Client: What is the target, and where does the binder sit?

Consultant: It is a DUF6916 family protein from Terasakiella pusilla. The site is a largely hydrophobic face of beta strands, bordered by loops carrying polar and charged residues.

Client: The target sequence is: MSEKLLVLEDFQDKVQHPFVLELDEETQITFTLTDCISTTVQEFPDRKRDPFHLIFTAPKTLRIPQGTYPLTHDTLGQNLLFLVPVGEKDDTIIYQVIFS

The starting design, a 93-residue minibinder, is: SKEEENELARYALITMIGPVEEKGYPEDNPVNWTTKFVEIKKLEIKKVVEKLFEEAKEIVKKEKGKKMAVIAVLKIDDDDNVTETVLYGRKLN

Folding the sequences together gives this model.
């Protein structure tokens, strides 16, 4: 974990940028950030940031299970992101990351 | 709004469980999680969320340390787009 909380502003200018996961020395998956969205909250007291979520897409042939993965972006660096596969479109898997 | 409450829609219900810590929330690095896909009416969401919190309490029942759960309710359209996300959060023990 970094010492700073990630906020929506950290991602807004990175839509359509690649975020890379290296599974091992020979296998990597490139996720494309497609959306950054403010999120509605019900019955969630004591939050530290305004909630948001990210939508990523990645190739269908390289599907990974729900989990926390270190994704690296050129300027944002490496961050642990909890990816949840939520759908499929064409030849991609759609993943959501929630920040609350 | 009566029509909206009775509308049958697809949802992903993501339960994320983790420690209550000063620096982070469960969804940043959860220690336990589940995802369920359901088709239910909007008026049923609150009841299902309550059931999910009760299930989360059972998961952490014998664990040391304070835990909380975050439940994300994602509305999914026919093209698999997430059109709405609502969060619930609650301490479990």
């Amino acid at each position: 974990m970094s010492e700073k909380l990630l906020v929506l502003e950290d991602f807004q200018d990175k839509v359509q940028h690649p975020f890379v996961l290296e599974l091992d020395e020979e296998t990597q998956i490139t996720f494309t950030l497609t959306d950054c969205i403010s999120t509605t909250v019900q019955e969630f007291p004591d939050r530290k940031r305004d909630p948001f979520h990210l939508i990523f897409t990645a190739p269908k042939t390289l599907r990974i299970p729900q989990g926390t993965y270190p994704l690296t972006h050129d300027t944002l660096g490496q961050n642990l992101l909890f990816l949840v596969p939520v759908g499929e479109k064409d030849d991609t898997i759609i993943y959501q990351v929630i920040f609350s | 709004s009566k029509e909206e409450e009775n509308e049958l829609a697809r949802y992903a219900l993501i339960t994320m469980i983790g420690p209550v810590e000063e620096k982070g929330y469960p969804e940043d690095n959860p220690v336990n999680w589940t995802t369920k896909f359901v088709e239910i009416k909007k008026l049923e969401i609150k009841k299902v969320v309550e059931k999910l919190f009760e299930e989360a309490k059972e998961i952490v029942k014998k664990e040391k340390g304070k835990k909380m759960a975050v439940i994300a309710v994602l509305k999914i359209d026919d093209d698999d787009n997430v059109t709405e996300t609502v969060l619930y959060g609650r301490k479990l023990n």

What kind of evidence do we have?

Consultant: All structures and outcomes here are computed, not measured. Each step is compared with the reference, the best design so far.

Client: What does D79K do in the binder?

Consultant: It ranks far better and becomes the reference. Binder D79, in a loop, only grazes target E88 and K89, and the lysine finds no lasting partner. Elsewhere, binder N81 and V82 gain hydrogen bonds to the backbone of target E88 and V86, and binder W33 reaches target G67, while binder L74 and D80 lose packing. Removing a negative charge near target E88 may let the loop settle differently, but the direct contacts do not explain so large a gain.

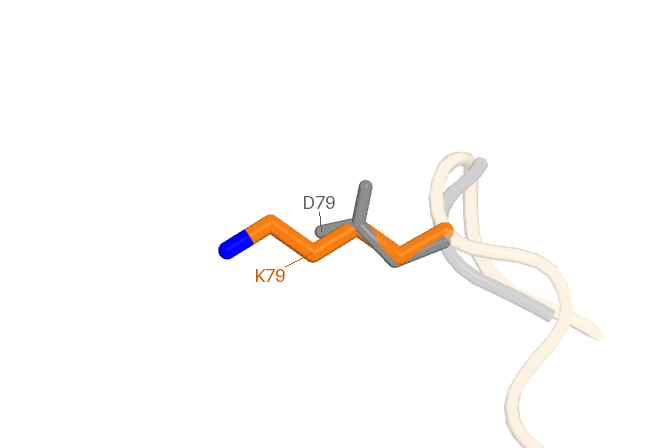
D79K, with the old binder laid onto the new pose, the old side chain gray and the new orange; target residues, blue in close-ups, are too distant to draw. Dashes in these pictures mark polar contacts in a single prediction; the text follows the consensus of the predictions, so the two can differ.

Client: And L74T, in the third strand?

Consultant: The predicted effect is strongly positive, so it joins D79K in the reference. The leucine only skims target V84, V86 and Q96, whereas threonine rests against Q96 and hydrogen-bonds to it. Binder M16 and A72 gain packing with target I98, and binder F37 with target V86, although the contacts gained in the previous step disappear. A small hydroxyl-bearing side chain probably suits the glutamine's amide better than leucine does.

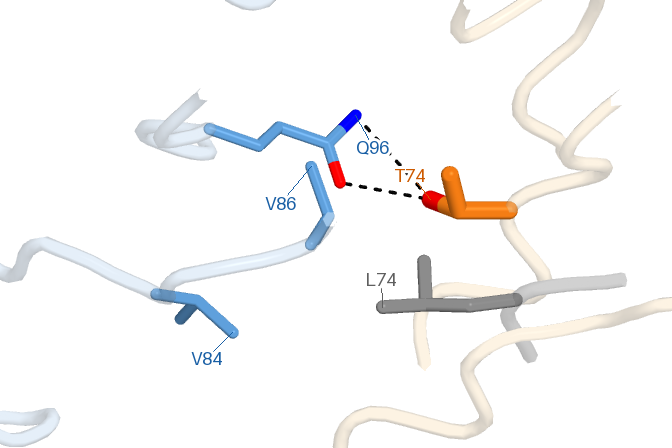
L74T with target V84, V86 and Q96.

Client: What about Y25I together with W33Y?

Consultant: The pair ranks about level and is not kept. Binder Y25 touches target L5, K48, R49 and S100 and hydrogen-bonds to the backbone of K48 and R49; isoleucine retains only packing with R49. Binder Y33 meets target Q66 and F82 as the tryptophan does. Binder N29 gains a hydrogen bond to target T68, so gains may offset losses, but neither substitution can be judged alone.

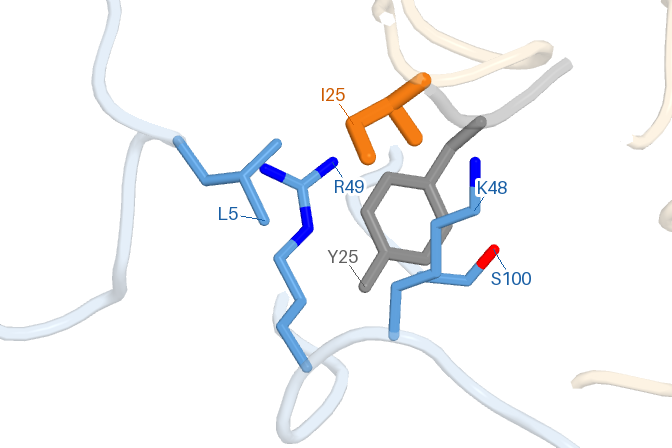
Y25I with target L5, K48, R49 and S100.

Client: How does G89A fare in the fourth strand?

Consultant: It is predicted to be tolerated, with no gain, so glycine stays. The backbone hydrogen bond with target E43 persists. The added methyl meets target F44, but binder V70 and L87 lose that ring, which looks like an even trade.

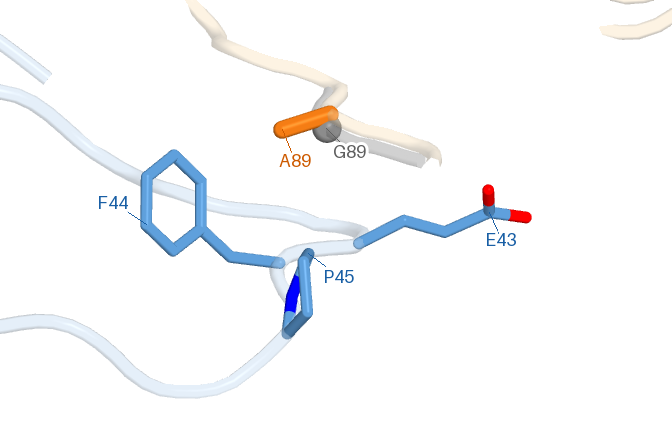
G89A with target E43, F44 and P45.

Client: What happens with E22M and K79R, both in loops?

Consultant: Together they come out even, and the reference stands. Methionine loses binder E22's backbone hydrogen bond to target K48 and merely brushes that residue. Arginine keeps the positive charge and, like the lysine in the reference, stays at the fringe of target E88 and K89.

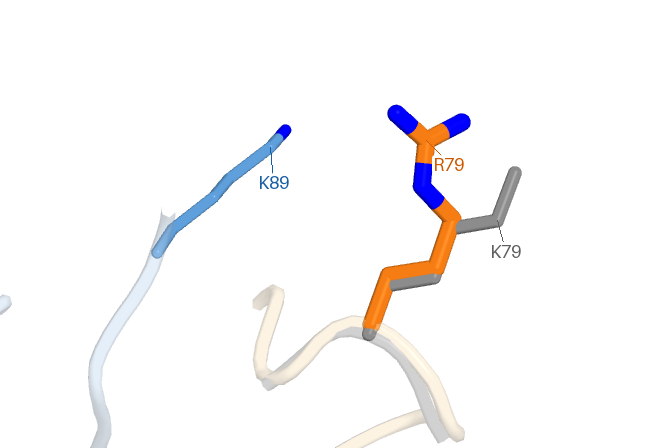
K79R with target K89.

Client: And I14L, in the first strand?

Consultant: It is computed to be unfavorable, so isoleucine stays. Leucine keeps the contact with target V84 and adds F82, while binder Y25 loses its hydrogen bond to the backbone of target K48. Beta-branched isoleucine generally suits strands and may position this one better, despite touching less of the target.

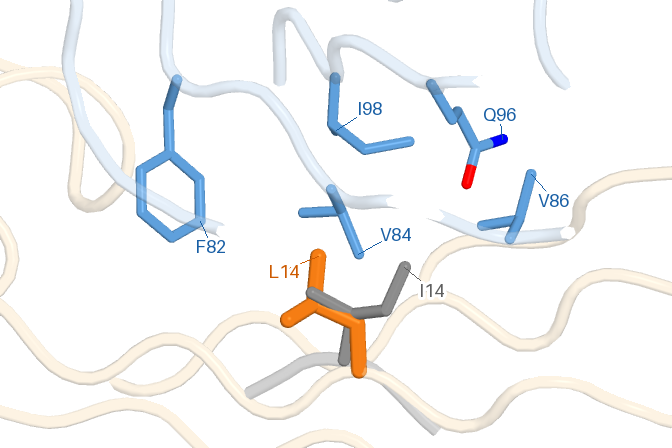
I14L with target F82, V84, V86, Q96 and I98.

Client: What does K91Y do near the binder's C-terminus?

Consultant: Its predicted effect is neutral, and the reference is unchanged. The lysine has no consistent partner; tyrosine lies against target P45 and hydrogen-bonds to D46. Binder M68 also reaches that proline, while binder Y25 loses packing with target K48. The new contacts bring no net advantage.

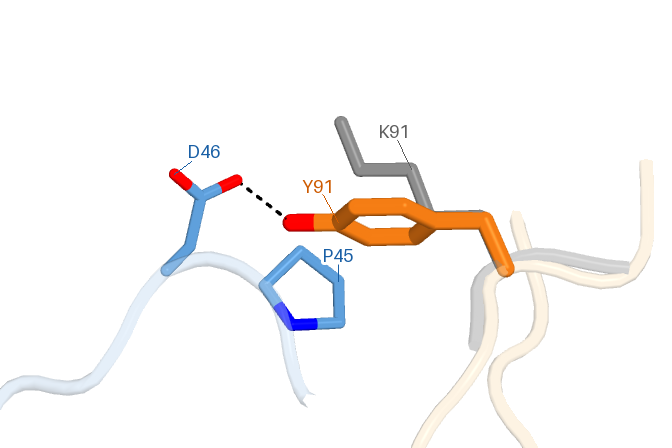
K91Y with target P45 and D46.

Client: How about V70L, in the third strand?

Consultant: It ranks about the same and is set aside. Either side chain touches target F44 and S100. With leucine here, binder L87 loses both of those contacts, though it gains a backbone hydrogen bond with target E43. The two leucines may compete for the same surface.

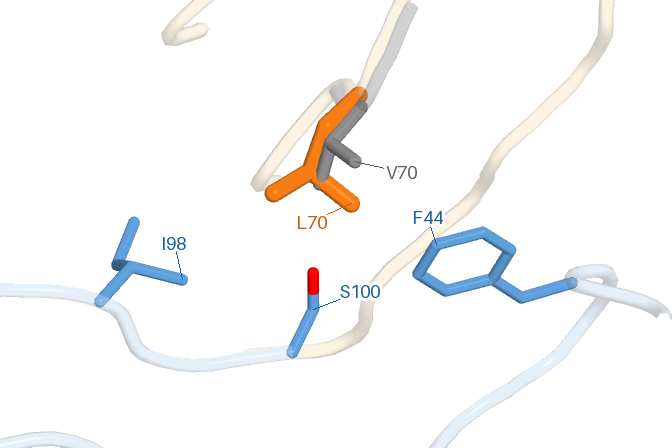
V70L with target F44, I98 and S100.

Client: And F37Y, in the second strand?

Consultant: It comes out level in the prediction, so phenylalanine remains. Packing against target V86 gives way to a hydrogen bond with the backbone of target P85. Binder V82 picks up the valine contact, perhaps compensating.

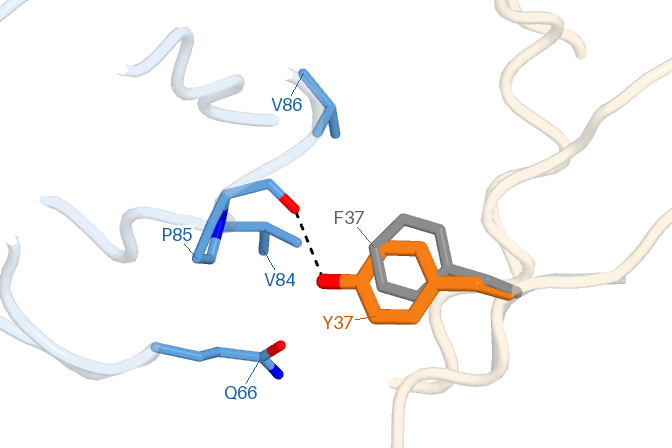
F37Y with target Q66, V84, P85 and V86.

Client: What about A12L, in the first strand?

Consultant: It is computed to be neutral and is not adopted. Alanine hardly reaches target V86, while the longer leucine settles against it. Binder F37 loses that same contact, suggesting that one hydrophobic group simply displaces another.

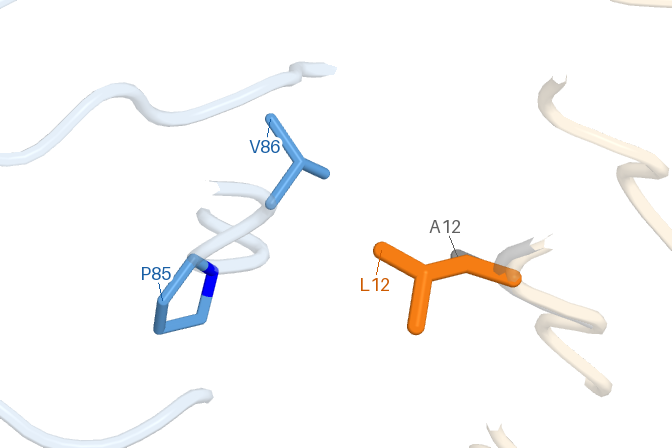
A12L with target P85 and V86.

Client: What does V86T do in the binder's fourth strand?

Consultant: It ranks alongside the reference, which keeps valine. Threonine preserves the contact with target Q42 and adds T40, without a new hydrogen bond. Their similar branched shapes may make the two side chains interchangeable here.

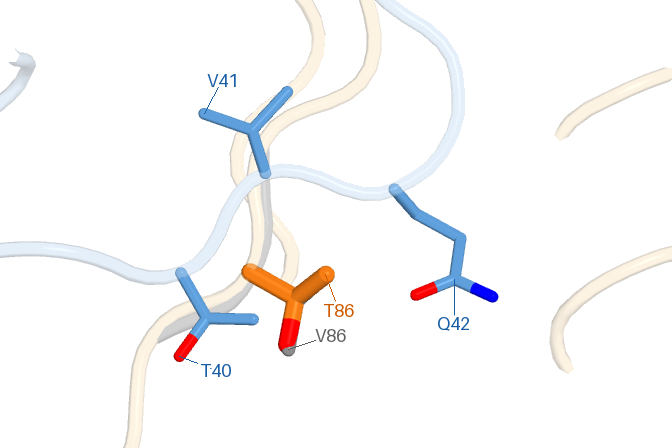
Binder V86T with target T40, V41 and Q42.

Client: And I76L, in the third strand?

Consultant: The substitution is predicted to be tolerated but offers no gain, so it is dropped. Isoleucine sits against target V86, and leucine scarcely reaches it. This particular contact seems to matter little.

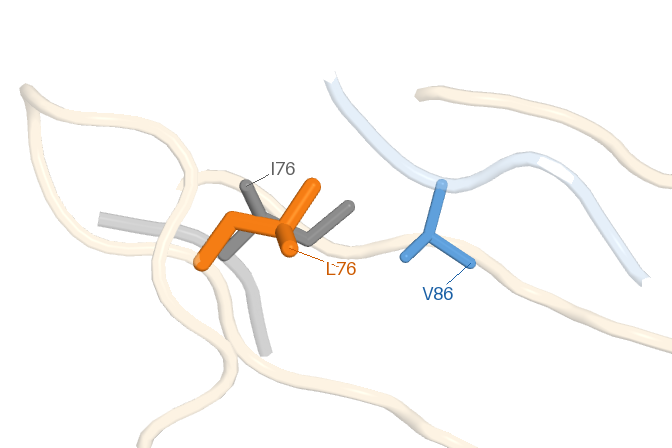
I76L with target V86.

Client: How does Y88H fare in the fourth strand?

Consultant: The prediction is essentially unchanged, and tyrosine stays. Histidine leans on target Q42 just as tyrosine does. The salt bridge between binder K46 and target E43 disappears at no evident cost.

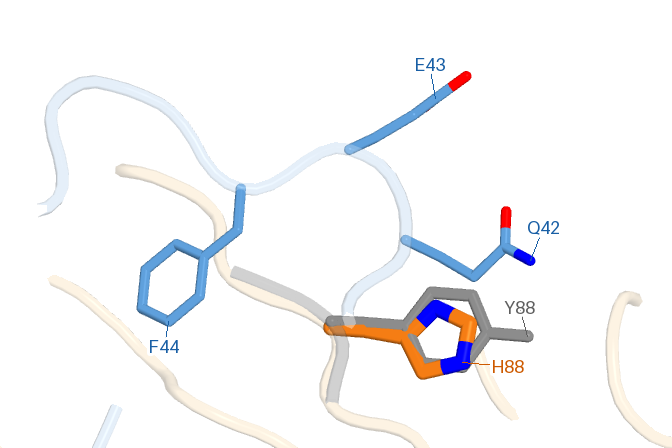
Y88H with target Q42, E43 and F44.

Client: What about L87Y, next door?

Consultant: It comes out even and is not carried forward. Leucine touches target T39, V41, F44, I98 and S100. Tyrosine gives up F44, adds target P51, F52 and F99, and hydrogen-bonds to the backbone of the last two. Both versions keep backbone pairing with target T40 and Q42, which may matter more than the extra reach. Burying a hydroxyl also costs its bonds to water.

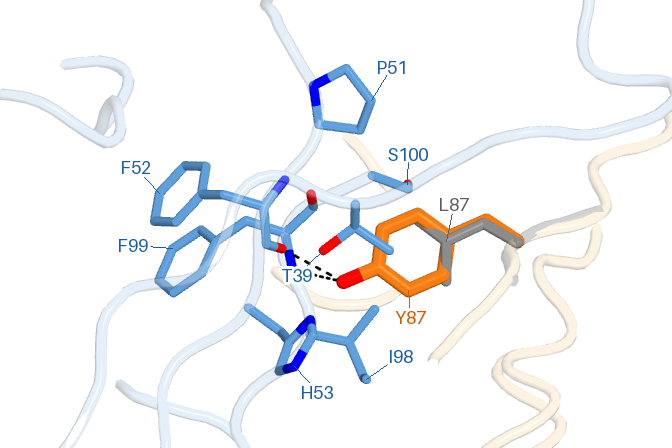
L87Y with target T39, P51, F52, H53, I98, F99 and S100.

Client: And Y88K?

Consultant: It too is computed to be neutral, leaving the reference as it is. Lysine still lies along target Q42, while binder K46 loses target E43 and binder L87 loses target F44. With tyrosine, histidine and lysine ranking alike, this position appears permissive.

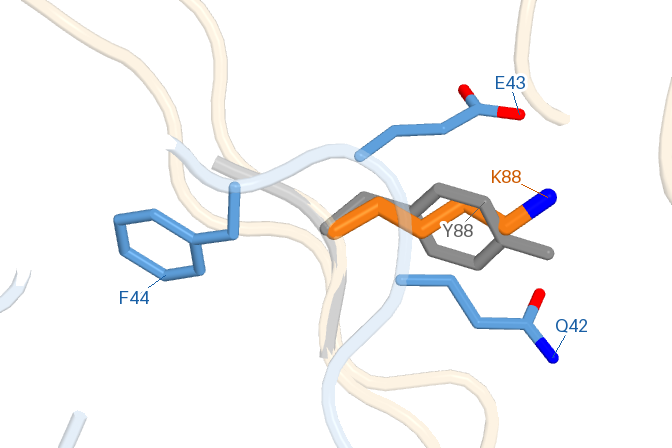
Y88K with target Q42, E43 and F44.

Client: What happens when G18F is combined with K91Y?

Consultant: The pair comes out ahead in the prediction, and both substitutions enter the reference. Binder position 18, in the first strand, holds no stable contact with the target before or after, while Y91 meets target P45, which the lysine does not. Target K48 changes partners: it loses hydrogen bonds with binder E22 and Y25, and gains one with the backbone of binder P26, plus salt bridges with binder E21 and D28. Since K91Y alone is neutral, G18F seems to contribute, perhaps by reshaping the following loop, but whether it suffices alone is unknown.

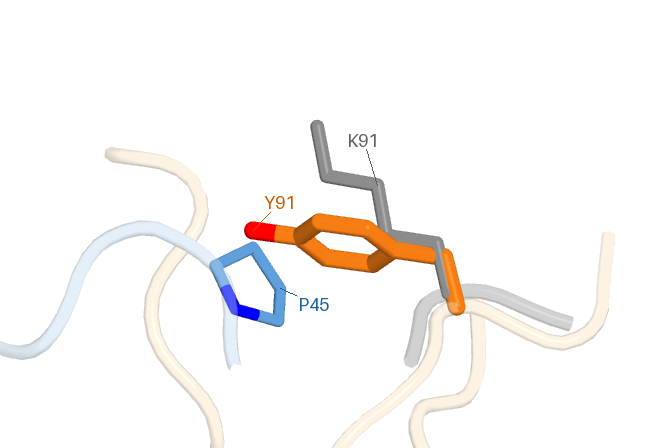
K91Y with target P45.

Client: Which design is best overall?

Consultant: The one carrying G18F, L74T, D79K and K91Y. It ranks far better than the start, and its interface is predicted with confidence. Its sequence is: SKEEENELARYALITMIFPVEEKGYPEDNPVNWTTKFVEIKKLEIKKVVEKLFEEAKEIVKKEKGKKMAVIAVTKIDDKDNVTETVLYGRYLN

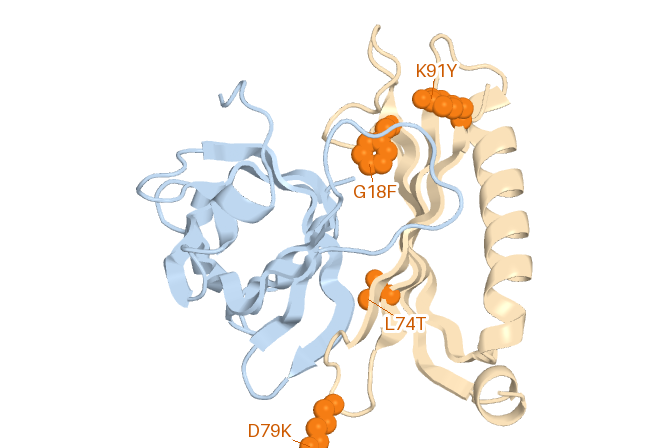
The whole final complex, with the target pale blue, the binder pale orange and side chains that differ from the start as orange spheres.

Client: So what does this target want from a binder?

Consultant: The predictions favor a hydrophobic sheet face, with binder I14, M16, W33, F37 and A72 covering target F82, V84, V86 and I98, and binder M68, V70 and Y91 meeting target F44 and P45. The fourth strand pairs with the backbone of target T40 and Q42 through position 87, where leucine or tyrosine serves.

They also favor a small polar threonine at binder position 74, facing target Q96, and a basic residue rather than aspartate at 79. Binder F18 and Y91 are favored together, with acidic binder loop residues beside target K48 and R49.

They argue against leucine at binder positions 14 and 74, and against expecting gains from extra bulk where a neighbor already covers target F44 or V86. More contacts alone do not reliably improve predicted binding.